# Substitutions in a nanobody against a heavy-metal-associated domain

A binder at this site must cover a surface where charged and nonpolar groups lie side by side. A helix bearing several glutamates runs beside a valine-rich strand, and burying the nonpolar groups risks stripping water from the neighbouring carboxylates, which is costly.

The target is a heavy-metal-associated domain-containing protein from Actinomycetes, and the sequence may represent only one domain. Every structure and binding outcome here comes from computation, not from experiment.

Target sequence: MTTTSVTVQGMTCGHCVASVTEELSEIAGVRAVDVVLETGAVTITSDAPLDPADVESAVTEAGYALA

Starting nanobody: QVKLEESGGGSVQTGGSLRLTCAASGRIDFILRMGWFRQAPGKEREFVSGIRWSRGSSGYADSVKGRFTISRDNAKNTVDLQMNSLKPEDTAIYYCAARVLELESGHFTLRYYWGQGTQVTVSS

The two are predicted to dock like this:
Amino acid sequence: MTTTSVTVQGMTCGHCVASVTEELSEIAGVRAVDVVLETGAVTITSDAPLDPADVESAVTEAGYALA
Amino acid sequence: QVKLEESGGGSVQTGGSLRLTCAASGRIDFILRMGWFRQAPGKEREFVSGIRWSRGSSGYADSVKGRFTISRDNAKNTVDLQMNSLKPEDTAIYYCAARVLELESGHFTLRYYWGQGTQVTVSS
């Protein structure tokens, strides 16, 4: 299990978090996602290290940006 | 906590049909996805079908495409799997699975839930 930590800008509500989490959960090997709404901090637990491009693509697909 | 309860399993002959239902209950903040996996004796659990909750898009394993149809009821928090043209190789325990986003103490946490399974047996 590997942990990836990123900050996502612009998440202001539960629906925002749901959109980002849905896209992140579709990345192969993702097992858990935790989001602190107040700060935008996202912690992703996965079977193997994630490709940073996959994480950025998931966040962008949801309509948001990495900090 | 979320609970998933499956129903609709049983025995049918080859070519028959069954409809499985999975109901999610308990504290449900945001369902992201629900679906079905199956495990035949001596085999690993495999994906069967899933539906994204917000988008409504569905996916199927190649082995069931054209025979199985997944649908959801947002108001009841249920998914159904209509299984047609059943074959002996579809015999397995069918498990409902859900991805749920839960809010607790300022954290949104993705949780995965599984049902206890329902047996489907297809005889020749």

Each trial alters the parent sequence, meaning the best nanobody so far, so all substitutions belong to the binder. Residues are numbered sequentially along each chain, not by an antibody scheme.

## Trial 1: R55K

With R55K in CDR2, the nanobody is expected to be a stronger binder. Arginine and lysine both form a salt bridge with E23 on the target helix, so the contacts do not explain the gain. K55 enters the parent sequence.

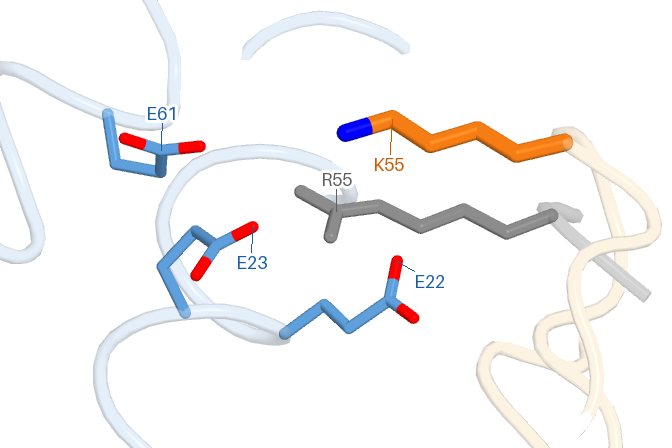
R55K, with the old side chain in gray, the new one in orange and target E22, E23 and E61 in blue. Here and below, any dashes link polar atoms that lie close in one sampled model; a bond that most other predictions lack is treated as absent in the text.

## Trial 2: F30Y and G106Y

Pairing F30Y in CDR1 with G106Y in CDR3 is expected to give a weaker binder. In the parent sequence, F30 rests against target G14 and H15, while G106 only grazes target V35, V36 and L37. The variant cannot be placed reliably on the target, and neither substitution can be blamed alone. Both are dropped.

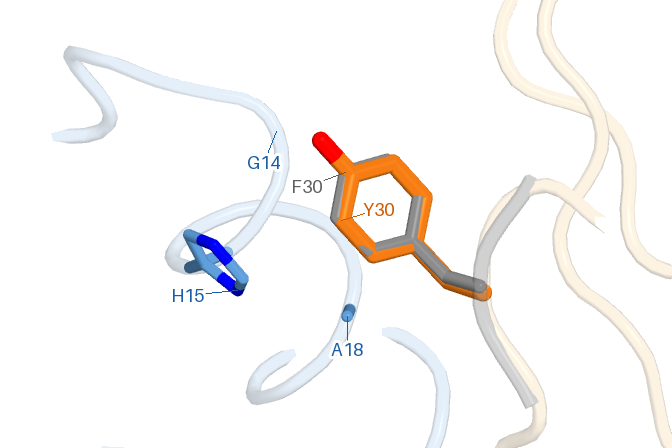
F30Y beside target G14, H15 and A18.

## Trial 3: S54I

The CDR2 variant S54I is expected to be a stronger binder and becomes the parent sequence. Serine makes no lasting contact, whereas isoleucine lies against target A18 and E22 and hydrogen-bonds to E22 through its backbone. Binder K55 also gains a salt bridge with target E61. The larger, nonpolar side chain probably helps by covering the alanine methyl group and the aliphatic part of the glutamate.

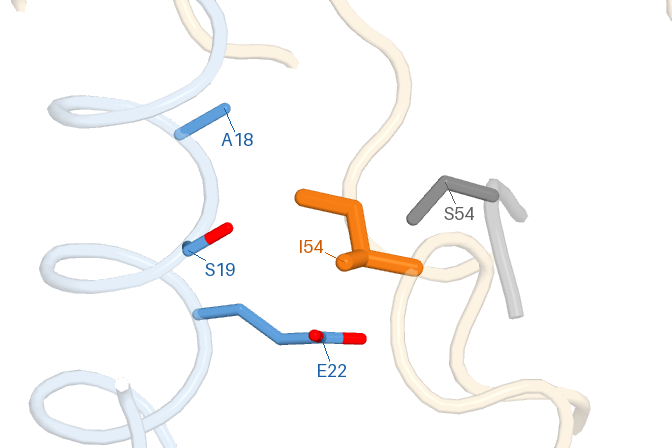
S54I with target A18, S19 and E22.

## Trial 4: L32V

A weaker binder is expected from L32V in CDR1. Leucine spans target A18, T21 and E22, but valine, one carbon shorter, reaches only E22. Reduced coverage of the helix is the likely cost, and L32 stays.

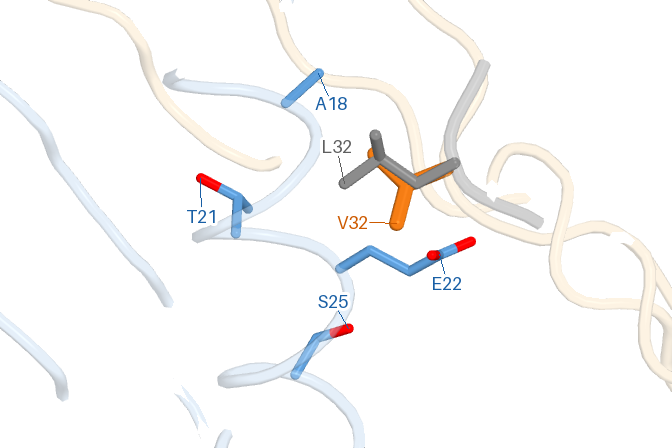
L32V near target A18, T21, E22 and S25.

## Trial 5: L110V

L110V in CDR3 is expected to leave binding about unchanged. Valine keeps the packing against target T21 and the main-chain hydrogen bond with target V33, but loses the packing against V33. Binder R99 also loses a hydrogen bond to target S25. These losses appear tolerable, but without a gain the parent sequence retains L110.

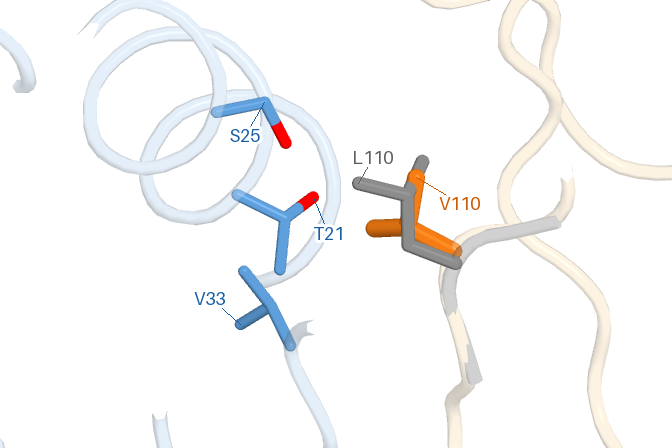
L110V with target T21, S25 and V33.

## Trial 6: L110E

With L110E, the nanobody is expected to be a weaker binder. Glutamate still meets target T21 and hydrogen-bonds to target S25 and the V33 backbone. However, leucine's packing and backbone pairing with V33 disappear, as do both bonds from binder R99 to S25. A carboxylate seems to disrupt a spot that accepts either nonpolar residue, so L110 remains.

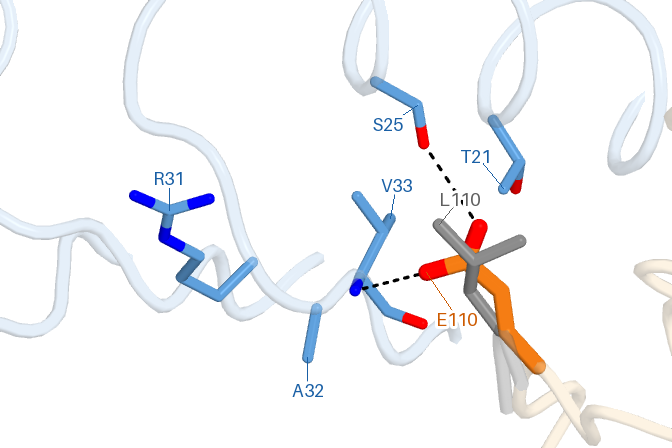
L110E among target T21, S25, R31, A32 and V33.

## Trial 7: L32N

L32N is expected to make a much weaker binder and is discarded. No dependable binding arrangement emerges, so the new contacts are unknown. Asparagine is near leucine in size but polar, which suggests that covering target A18, T21 and E22 takes nonpolar character as well as reach.

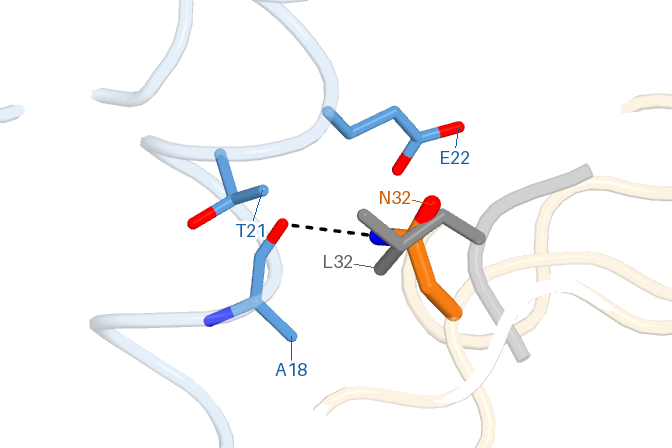
L32N beside target A18, T21 and E22.

## Trial 8: K55D and T109I

Together, K55D in CDR2 and T109I in CDR3 are expected to yield a weaker binder. Aspartate loses the salt bridges with target E23 and E61, which may repel it, and isoleucine lacks threonine's hydrogen bond to target D34. Binder F30, L32 and R52 each lose some packing, although binder R33 gains a salt bridge with target E22. Either substitution could be responsible, and neither is kept.

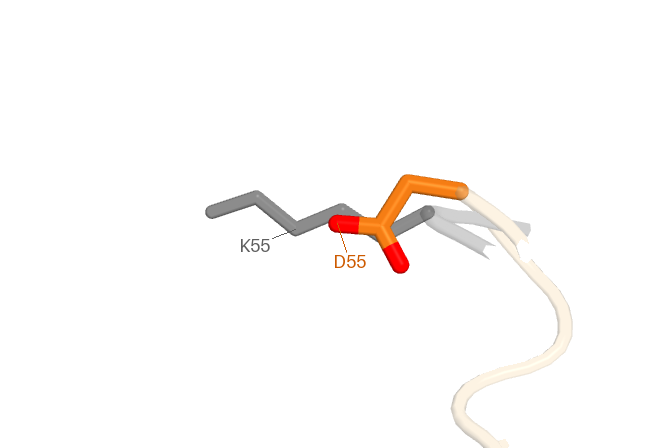
K55D, with the old binder laid onto the new pose and no target residue close enough to be drawn.

## Trial 9: I54L and F108L

A much weaker binder is expected when I54L is combined with F108L in CDR3. In the parent sequence, I54 covers target A18 and E22, while F108 sits against target G14, V17 and L37 and pairs its backbone with target V35. The variant's placement is uncertain. Both positions stay nonpolar, so shape may matter at one or both, and the pair is rejected.

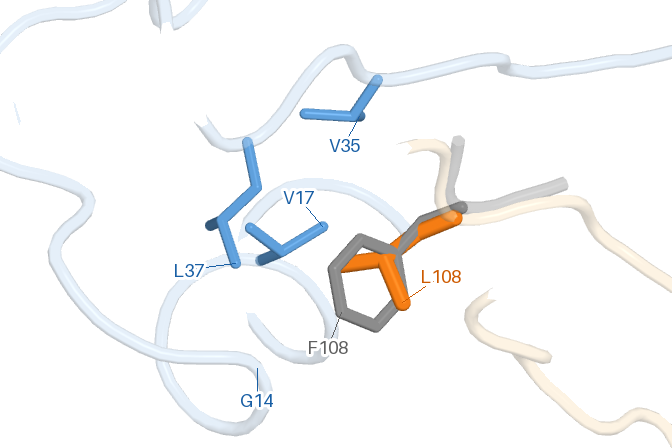
F108L with target G14, V17, V35 and L37.

## Trial 10: G106W

The G106W variant is expected to be a weaker binder. Where glycine only brushes the target, tryptophan forms a main-chain hydrogen bond with target L37, but binder I54 loses its backbone bond to target E22. Added bulk or reduced loop flexibility may shift how the nanobody sits. G106 is retained.

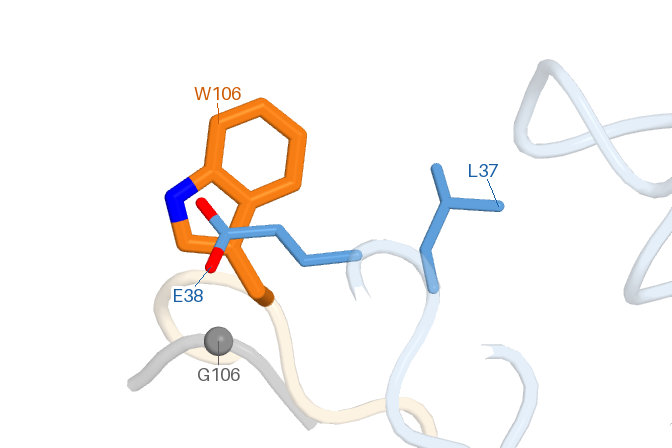
G106W near target L37 and E38.

## Trial 11: L32I and I54K

Introducing L32I and I54K is expected to produce a weaker binder. I32 keeps target A18 and E22 but misses T21. K54 merely skims target H15, S19 and E22, without isoleucine's packing or backbone bond. Both plausibly loosen the fit on the helix, though their effects cannot be separated, and neither is carried forward.

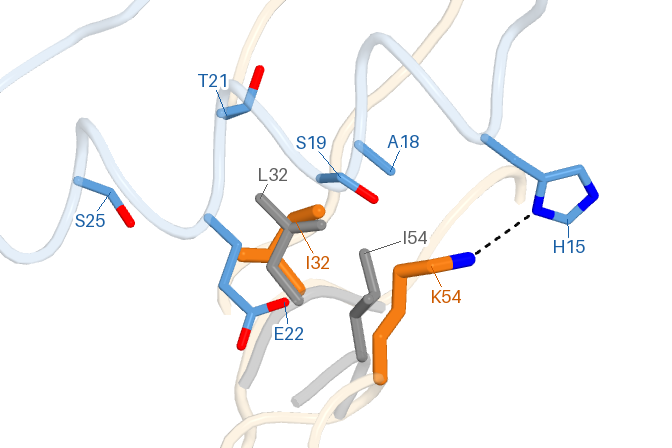
L32I and I54K with target H15, A18, S19, T21, E22 and S25.

## Trial 12: R99Y

R99Y in CDR3 is expected to give a much weaker binder. Arginine hydrogen-bonds to the side chain and backbone of target S25 and forms a salt bridge with target E26. The variant has no trustworthy modelled position, and a rigid, neutral tyrosine probably cannot replace this network. R99 stays.

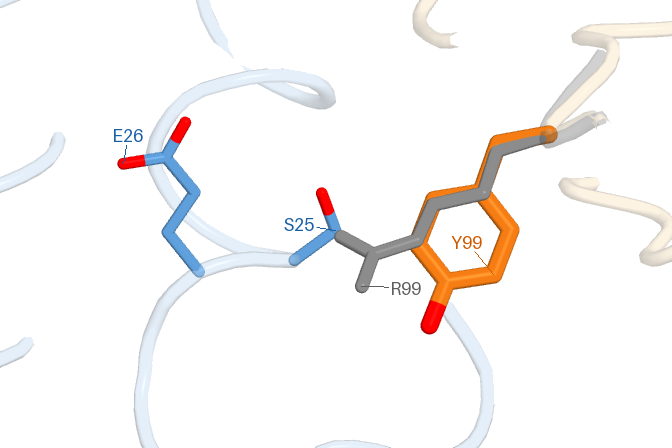
R99Y beside target S25 and E26.

## Trial 13: R52H

With R52H in CDR2, a much weaker binder is expected. Arginine lies along target E22 and E26 and forms salt bridges with E22 and E23. Histidine is shorter and mostly uncharged at neutral pH, so it likely cannot sustain those bridges, although the complex is too uncertain to show this. The parent sequence keeps R52.

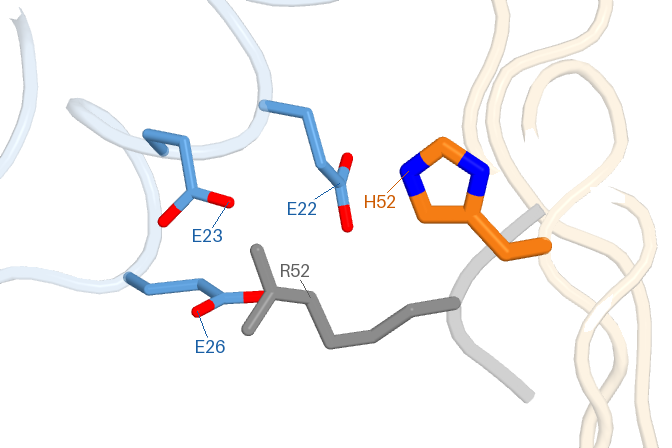
R52H with target E22, E23 and E26.

## Trial 14: F30Y and F108Y

The variant carrying F30Y and F108Y is expected to be a much stronger binder, and both substitutions join the parent sequence. Like the phenylalanines before them, Y30 meets target G14, H15 and A18, while Y108 meets target G14, V17 and L37 and keeps the backbone bond with V35.

These unchanged contacts do not explain the gain, and neither new hydroxyl can be credited alone. Together with trial 10, the result suggests that G106Y was the liability in trial 2.

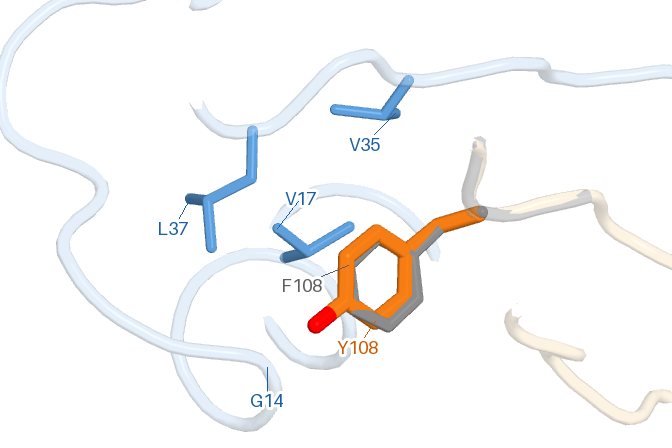
F108Y among target G14, V17, V35 and L37.

## Trial 15: R33K

R33K in CDR1 is expected to make a stronger binder and is carried forward. Lysine preserves arginine's positive charge and its salt bridge with target E26, so the contacts leave the improvement unexplained.

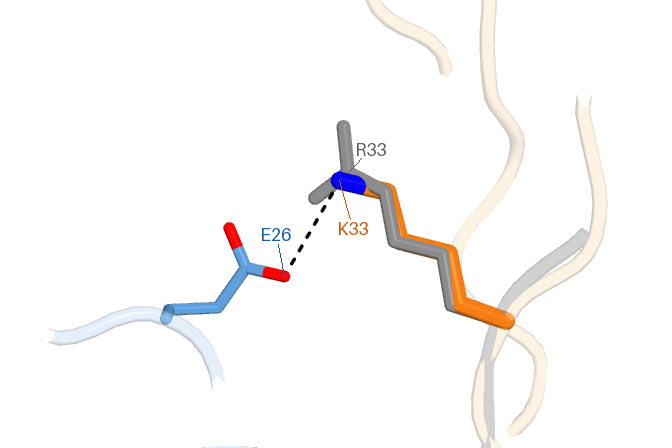
R33K beside target E26.

## Trial 16: K55R

After the reversion K55R, the nanobody is expected to bind about as well as the parent sequence. Arginine keeps the salt bridges with target E23 and E61 and the backbone bond to target E22. It adds packing against E61, and binder Y112 now touches target R31, without evident benefit. K55 stays, although its advantage in trial 1 appears to depend on the surrounding sequence.

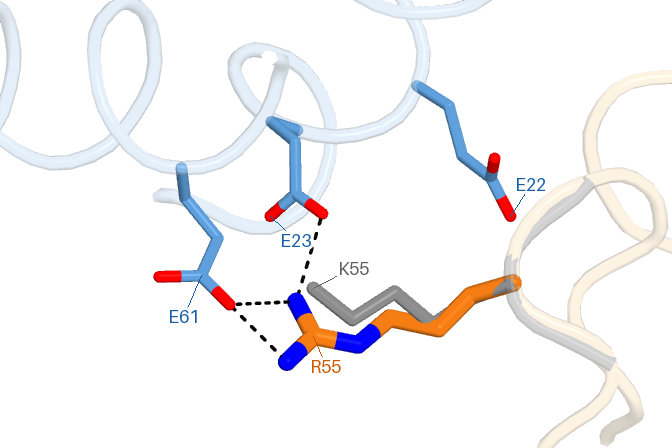
K55R with target E22, E23 and E61.

## The final design and what the predictions favor

The best design carries F30Y, R33K, S54I, R55K and F108Y. It is expected to be a much stronger binder than the starting nanobody, and its interface is predicted with confidence.

Final nanobody: QVKLEESGGGSVQTGGSLRLTCAASGRIDYILKMGWFRQAPGKEREFVSGIRWIKGSSGYADSVKGRFTISRDNAKNTVDLQMNSLKPEDTAIYYCAARVLELESGHYTLRYYWGQGTQVTVSS

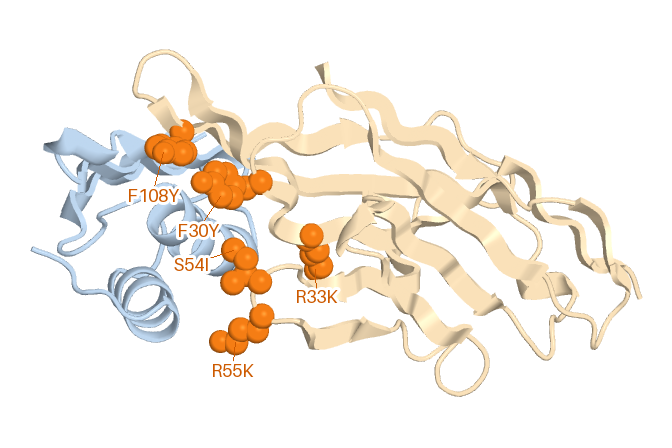
The whole final complex, with the target in pale blue, the binder in pale orange and side chains that differ from the start as orange spheres.

Opposite the target's glutamates (E22, E23, E26 and E61), the predictions favor long, positively charged side chains: arginine at binder positions 52 and 99, lysine at 33, and lysine or, in the final context, arginine at 55. Beside these, they favor nonpolar cover for the helix around target A18, supplied by binder L32 and I54 along with the untested L101.

Near target G14, the preferred combination is tyrosine at both binder positions 30 and 108. Along the target strand, binder Y108 and L110 pair their backbones with target V35 and V33, while binder H107 and T109 hydrogen-bond to target D34. Position 110 accepts leucine or valine, and 106 fares best as glycine.

The predictions disfavor a shorter or polar residue at 32, a carboxylate at 110, a bulky aromatic at 106, and a ring in place of arginine at 52 or 99. Aspartate at 55, leucine or lysine at 54, leucine at 108 and isoleucine at 32 or 109 also warrant caution, although each appears only in a paired substitution.